# Reading a nanobody interface on ClpS

How does a protein grip a surface where oily side chains sit right beside charges and exposed backbone? Covering the oily groups is favorable, but each polar group that loses its water needs a new partner. That is the problem posed by this site on the ATP-dependent Clp protease adapter protein ClpS from Moraxella.

Here is the target: MSQHESDIDSQSDVVTKPEQAPEQAEVPLFHVVMHNDNFTTMDFVVFVLVEVFAHGMDKAVSLMMDIHRTGQAIVATLPKEIGEMKIAIVQEYAEEAEFPLLVTLERA

And here is our starting nanobody: EVQLVESGGGVVQPGRSLRLSCAASGFQLKYNIMHWVRQAPGKGLEWIGNIFVGDYKEYNPSLKSLVTISRDDSTNTLYLQMNSLRAEDTAIYYCARNQLSMMISSGRQYWGKGTLVTVSS

The two are predicted to dock like this:
């Protein structure tokens, strides 16, 4: 007995075959969060946002001001391993510049 | 200790070019927005331009065609190239750094002693 002979089946198949959305879209994303402190300079924060996170100057200044005003900001949303790599690069720059800049990773 | 030392000033004839240097110590230029500023005799401060990361540069529109700011991060030295000098370009030239912390928007300015450029006809 063939399941395939109905007129409804052909129209239903077209309507009922959505993309399987999750296979390539299910990489978990993490927020990279930059935190305010009393010692890190505004210029250094902008430097990091341009150099490490590839923001344009206007966006980098806007994010720096968000951190200044509100205490923290999400500066990127990335897969975990990419976020960890960028945090490590920021930590190397901050150590060289002698700033206590804190950057953390939070599940999005 | 943060220090900025300008050099390369002197007497030049109109129409000539001149390159000024600013040697920085106690901090790294690459992490800071750096400015050139000048003060003509009897006048206020005039901002020339700045330089920062990723070859970001801004210039005073009235001077943009006459000046170029550059830096060498390996020698921690800032430069100002000036072309087609005129008598009105006679001034003391300073390099400067504004340091603002993330928690306090007021901060500290660092200036060099300046270098005198005299353009004499």
């Amino acid at each position: 007995m063939s399941q395939h002979e109905s007129d409804i089946d052909s129209q239903s198949d077209v309507v009922t075959k959505p993309e399987q959305a999750p296979e390539q879209a299910e990489v978990p994303l993490f927020h990279v969060v930059m935190h305010n402190d009393n010692f890190t300079t505004m210029d250094f924060v902008v430097f990091v946002l341009v150099e490490v996170f590839a923001h344009g100057m206007d966006k980098a200044v806007s994010l720096m001001m968000d951190i200044h005003r509100t205490g923290q900001a999400i500066v990127a949303t990335l897969p975990k391993e990419i976020g960890e790599m960028k945090i490590a690069i920021v930590q190397e720059y901050a150590e060289e510049a002698e700033f206590p800049l804190l950057v953390t990773l939070e599940r999005a | 200790e943060v220090q900025l030392v300008e050099s390369g000033g002197g007497v030049v004839q109109p129409g000539r070019s001149l390159r000024l240097s600013c040697a920085a110590s106690g901090f790294q230029l690459k992490y800071n927005i750096m400015h050139w500023v000048r003060q003509a005799p009897g006048k206020g401060l005039e901002w020339i331009g700045n330089i920062f990361v990723g070859d970001y540069k801004e210039y005073n529109p009235s001077l943009k065609s006459l000046v170029t700011i550059s830096r060498d991060d390996s020698t921690n030295t800032l430069y100002l190239q000036m072309n087609s000098l005129r008598a009105e370009d006679t001034a003391i030239y300073y390099c400067a750094r504004n340091q603002l912390s993330m928690m306090i928007s007021s901060g500290r300015q660092y200036w060099g002693k300046g270098t005198l450029v005299t353009v004499s006809s």

Every structure we discuss is a computed prediction, and every outcome comes from assessing its interface, with nothing measured. Numbering runs sequentially along each chain, without an antibody scheme.

The binder's CDR1 and CDR2 loops face the target's helices, while CDR3 follows the target loop from N36 to T41. Changes are always in the binder, and each variant is built on, and compared with, the best design so far.

## The acidic edge and the CDR3 backbone

We begin in CDR1 with K30D, replacing a lysine that forms a salt bridge with target E96. This is expected to reduce affinity greatly, and the binder can no longer be placed reliably. Swapping attraction for repulsion between two acids is the likely cause, and K30 stays.

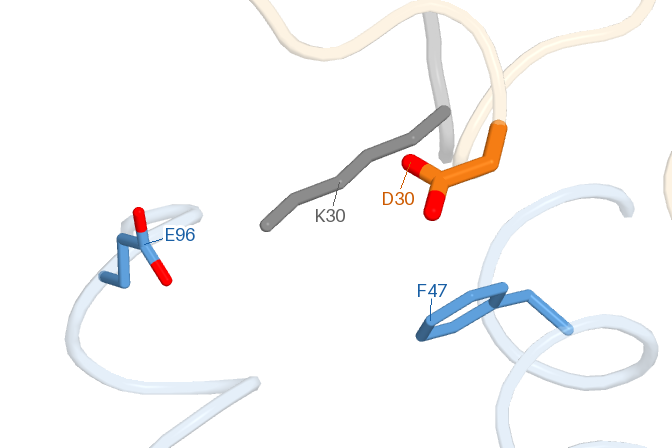
K30D beside target F47 and E96, with the old side chain gray, the new one orange and target residues blue. Dashes in these pictures mark polar contacts in a single prediction; only those that persist from model to model count as bonds in the text.

Next come N98L and I104L in CDR3, where the original residues only graze target D43 and H68, respectively. The variant is a far poorer predicted binder and is dropped. Its position on the target is uncertain, and such light contacts do not explain the loss.

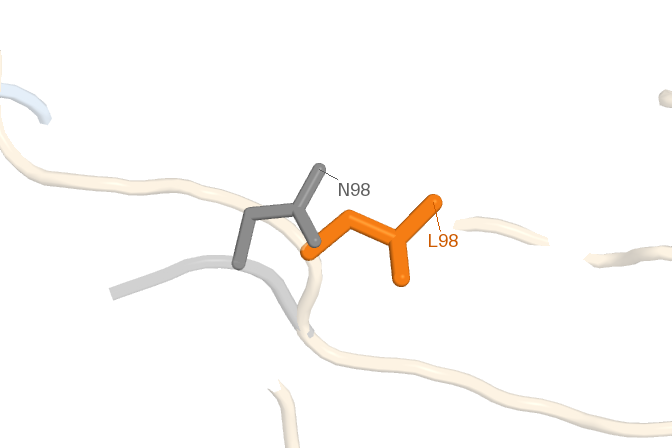
N98L, with the variant laid onto the earlier design's pose.

Now take L100T with M102L. Binder L100 rests against target M42, and their backbones share a hydrogen bond. Binder M102 nestles among target T40, T41, M42, V45, M64, I67 and H68, its backbone bonding to T40 and H68. The pair is expected to enhance affinity, and we carry both forward. The backbone bonds survive, T100 still meets target M42, and L102 contacts target N36, V45, M64 and I67. Leucine may fill this pocket with less flexibility to lose than methionine, though neither change can be credited alone.

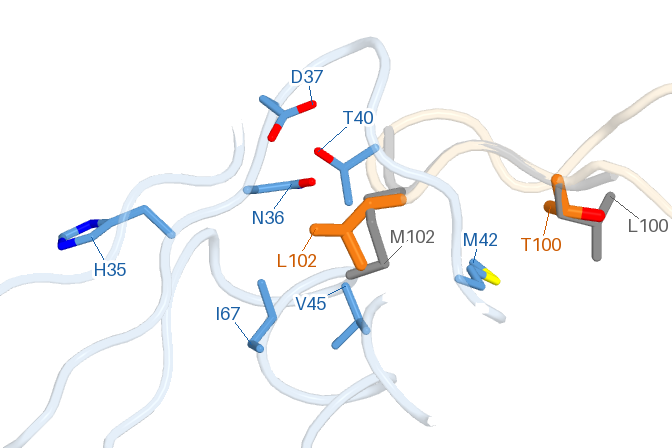
M102L and L100T among target residues including N36, T40, M42, V45 and I67.

Between those positions, S101V replaces a serine that brushes target N38, T40, T41 and M42. This gives a much poorer predicted binder, so serine remains. No dependable arrangement emerges, perhaps because a branched, nonpolar group crowds the closely paired backbones.

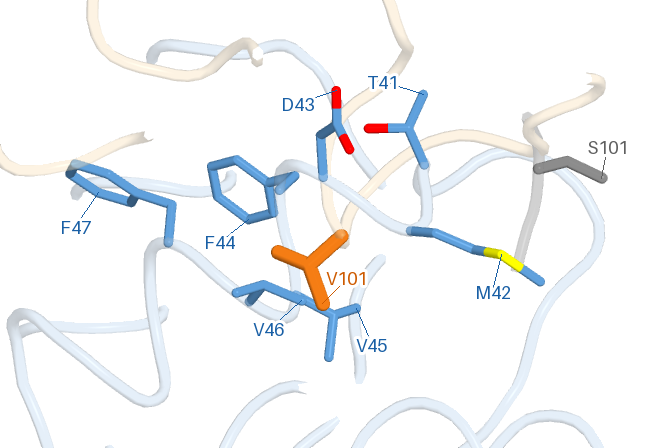
S101V laid onto the earlier pose, beside target T41 through F47.

## The helical face and its borders

V53M alters a CDR2 valine lying against target F47 and V50, while Q99T alters a CDR3 glutamine that skims target T41. Together they are expected to reduce affinity, and neither is kept. M53 and T99 reach the same partners, but binder L102 loses contact with target M64. That suggests a shift in seating, which either change could cause.

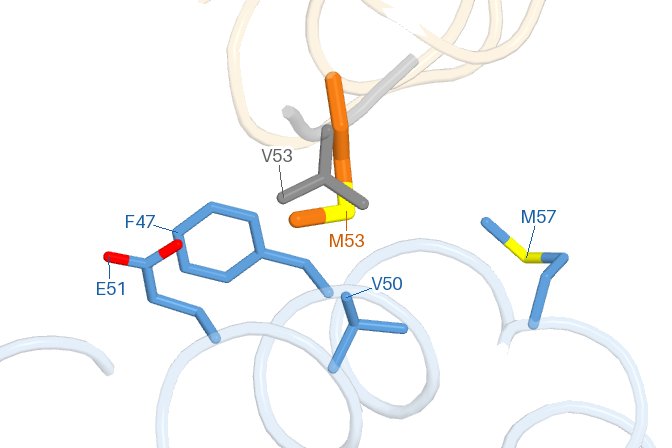
V53M near target F47, V50, E51 and M57.

Consider Y31L with M103H. In CDR1, Y31 lies against target F44, F47, Y93, E96 and A97 and hydrogen-bonds to E96. In CDR3, M103 covers target N36, D37 and N38, its backbone bonding to the first two. We get a far poorer predicted binder and set it aside. The modelled complex is uncertain; losing the tyrosine ring may matter, but histidine could contribute too.

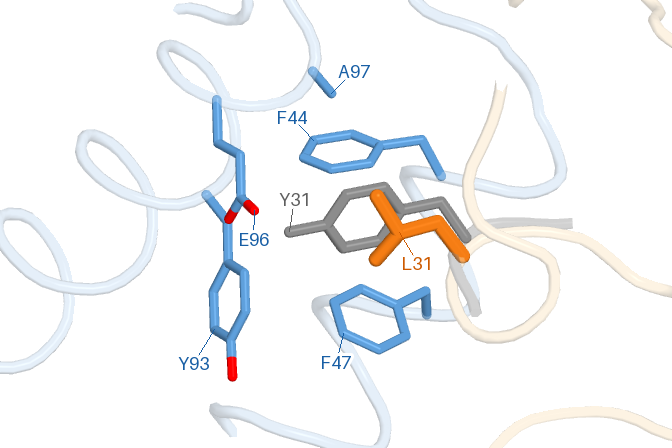
Y31L facing target F44, F47, Y93, E96 and A97.

Y31V changes that tyrosine alone, offering a short, branched side chain to the same aromatic patch. Affinity is expected to fall sharply, and the change is discarded. The binder finds no convincing placement, plausibly because valine cannot span the surface that a ring covers.

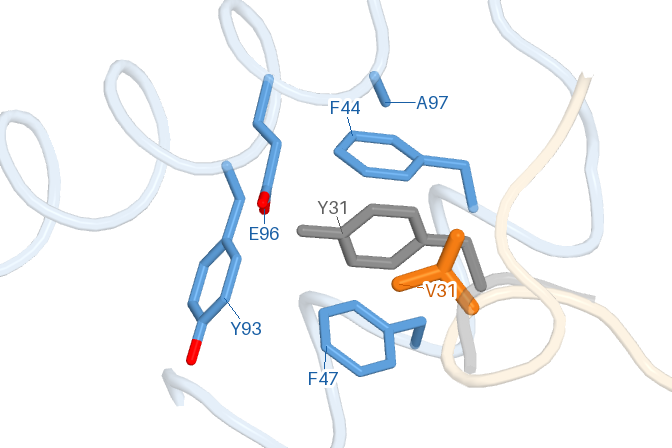
Y31V laid onto the earlier pose, with target F44, F47, Y93, E96 and A97.

What about Y31F, which removes the hydroxyl that bonds to target E96? This is a better predicted binder and becomes the best design so far. F31 keeps all of the tyrosine's neighbors, and although the hydroxyl's bond is gone, binder Q28 gains one to the backbone of target E96. The ring appears to be what this largely nonpolar patch needs.

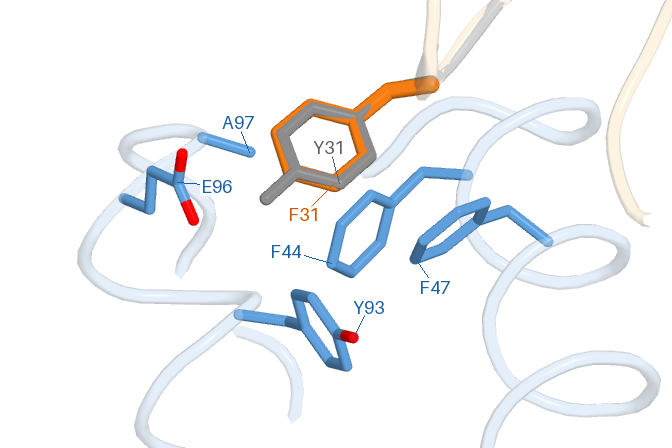
Y31F against target F44, F47, Y93, E96 and A97.

Now we combine Y56P and S101A. The CDR2 tyrosine leans on target M57, and the serine lightly touches the target loop. The combination is expected to reduce affinity greatly, so both originals stay. P56 makes no lasting target contact, while A101 still brushes the loop. Uncovering M57, constraining CDR2 with proline or losing the serine hydroxyl could each be responsible.

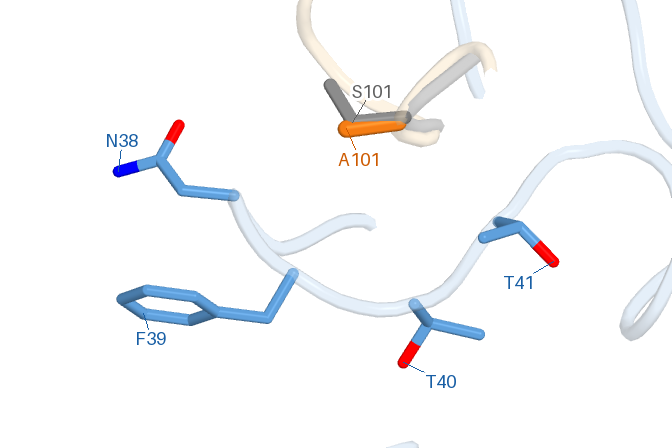
S101A beside target N38, F39, T40 and T41.

F31W enlarges the ring that meets target F44, F47, Y93, E96 and A97. The result is a much poorer predicted binder, and we retain phenylalanine. There is no trustworthy model of the new contacts. Alongside the other replacements here, this suggests that the patch suits a single six-membered ring.

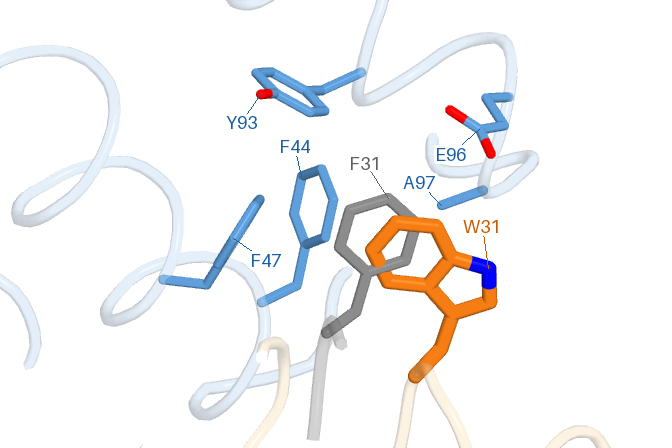
F31W with target F44, F47, Y93, E96 and A97.

## Around target M42 and D43

N32K changes a CDR1 asparagine that just reaches target D43, and F52W changes a CDR2 ring seated against target D43, V46, F47 and M57. This pair is expected to reduce affinity substantially and is left behind. The binder's placement becomes unclear. Lysine near an acid might sound attractive, but both changes add bulk where there may be little room.

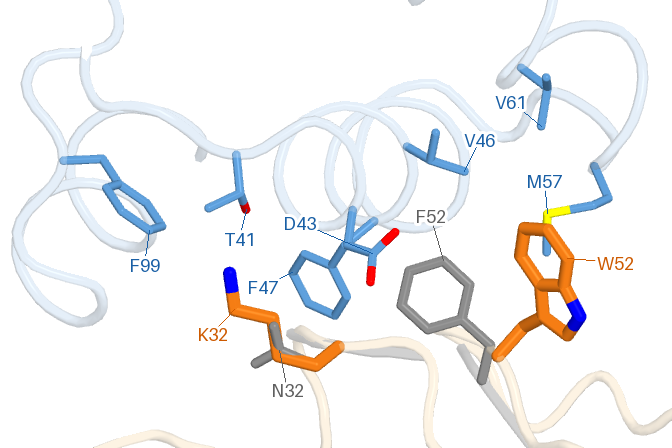
F52W and N32K laid onto the earlier pose, near target residues including D43, V46, F47 and M57.

T100A trims the CDR3 threonine that touches target M42 and bonds to its backbone. Predicted affinity is essentially unchanged, and the best design so far keeps T100. Alanine gives up the packing but preserves the hydrogen bond, so the backbone seems to do most of the work here.

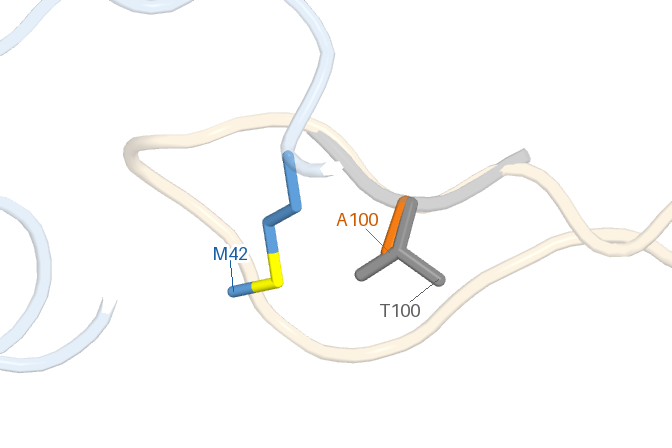
T100A next to target M42.

Here is F52W by itself, at the ring that contacts target D43, V46, F47 and M57. It makes a far poorer predicted binder and is not adopted. Tryptophan keeps target V46 and M57 and reaches V61, but leaves D43 and F47; binder L102 also loses target M64. The larger ring probably sits differently and disturbs the fit elsewhere.

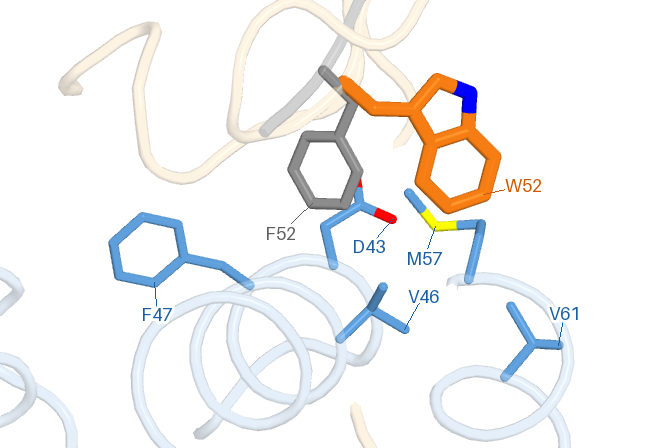
F52W among target D43, V46, F47, M57 and V61.

F52I presents those same phenylalanine partners with a branched aliphatic group. A large reduction in affinity is expected, so F52 stays. Isoleucine reaches only target M57. Both replacements are hydrophobic, which suggests that shape is decisive at this position.

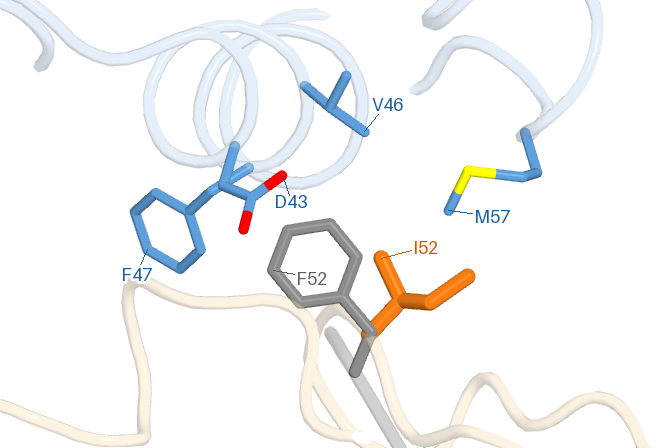
F52I with target D43, V46, F47 and M57.

## From the CDR3 tip across to CDR2

Take N98M with L102N. Binder N98 grazes target D43, while L102 sits among target N36, V45, M64 and I67, its backbone bonding to T40 and H68. The variant is a much poorer predicted binder, and we keep neither change. Its binding geometry is unresolved. A polar amide in that oily pocket is a plausible cost, but both variants that replace N98 fare badly, so that residue may matter too.

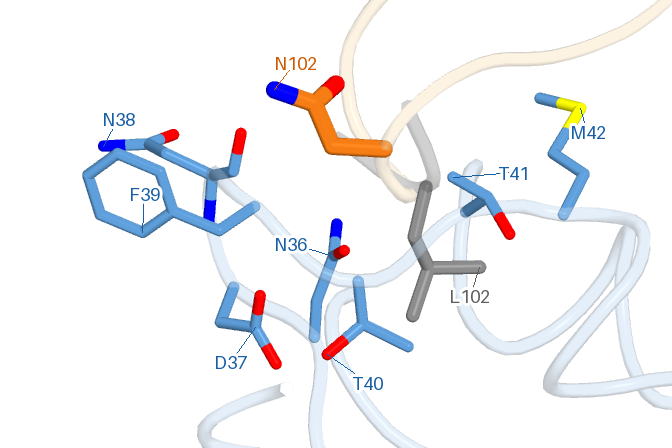
L102N laid onto the earlier pose, beside target N36 through M42.

M103G removes the side chain that covers target N36, D37 and N38. This is expected to enhance affinity, and it joins the best design so far. Glycine preserves the backbone bonds to target N36 and D37, and binder I104 now settles against target N38. The added room or flexibility may let the loops fit together more comfortably.

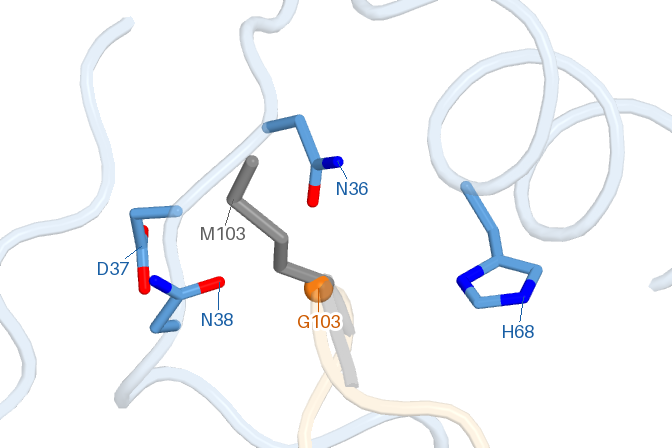
M103G near target N36, D37, N38 and H68.

V53P puts proline in place of the CDR2 valine touching target F47 and V50. We get a far poorer predicted binder, so valine remains. P53 holds only F47, and neighboring binder F52 loses target D43, V46 and F47. Proline's restricted backbone probably reshapes the loop and displaces that ring.

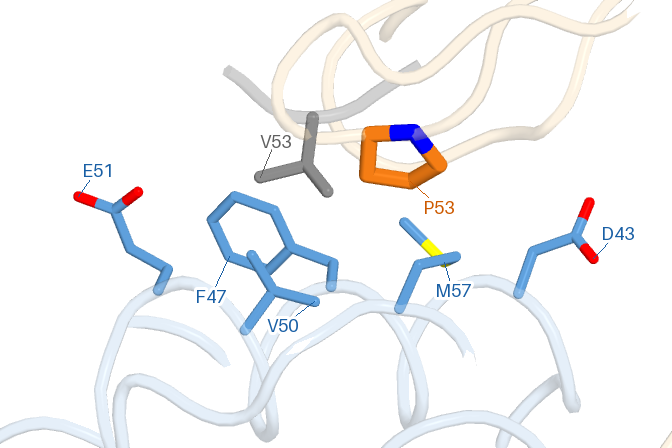
V53P with target D43, F47, V50, E51 and M57.

## The whole interface

The best design overall carries Y31F, L100T, M102L and M103G. It is a far better predicted binder than the start, with a confidently modelled interface.

Its sequence is: EVQLVESGGGVVQPGRSLRLSCAASGFQLKFNIMHWVRQAPGKGLEWIGNIFVGDYKEYNPSLKSLVTISRDDSTNTLYLQMNSLRAEDTAIYYCARNQTSLGISSGRQYWGKGTLVTVSS

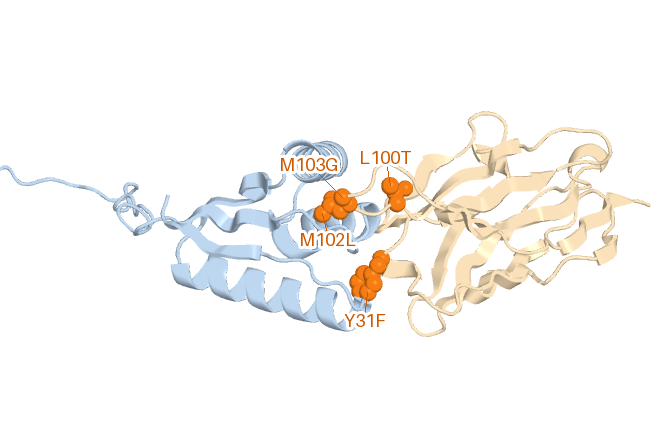
The final complex, with the target pale blue, the binder pale orange and side chains that differ from the start as orange spheres.

So what does this target want? On its helices, the predictions favor phenylalanine at binder positions 31 and 52, both contacting target F47. Valine at 53 and tyrosine at 56 extend that coverage, and lysine at 30 complements target E96.

Along the target loop, they favor backbone hydrogen bonds from binder positions 100, 102 and 103. Threonine or alanine serves at 100, leucine fills the pocket at 102, and glycine suits 103. Serine is preferred to valine at 101, and in the final model it bonds to the backbone of target N38.

The predictions argue against an acid at binder position 30, aliphatic or oversized replacements for either phenylalanine, and proline at 53. Proline at 56, a polar group at 102 and replacing N98 also look risky, though that evidence comes only from paired changes.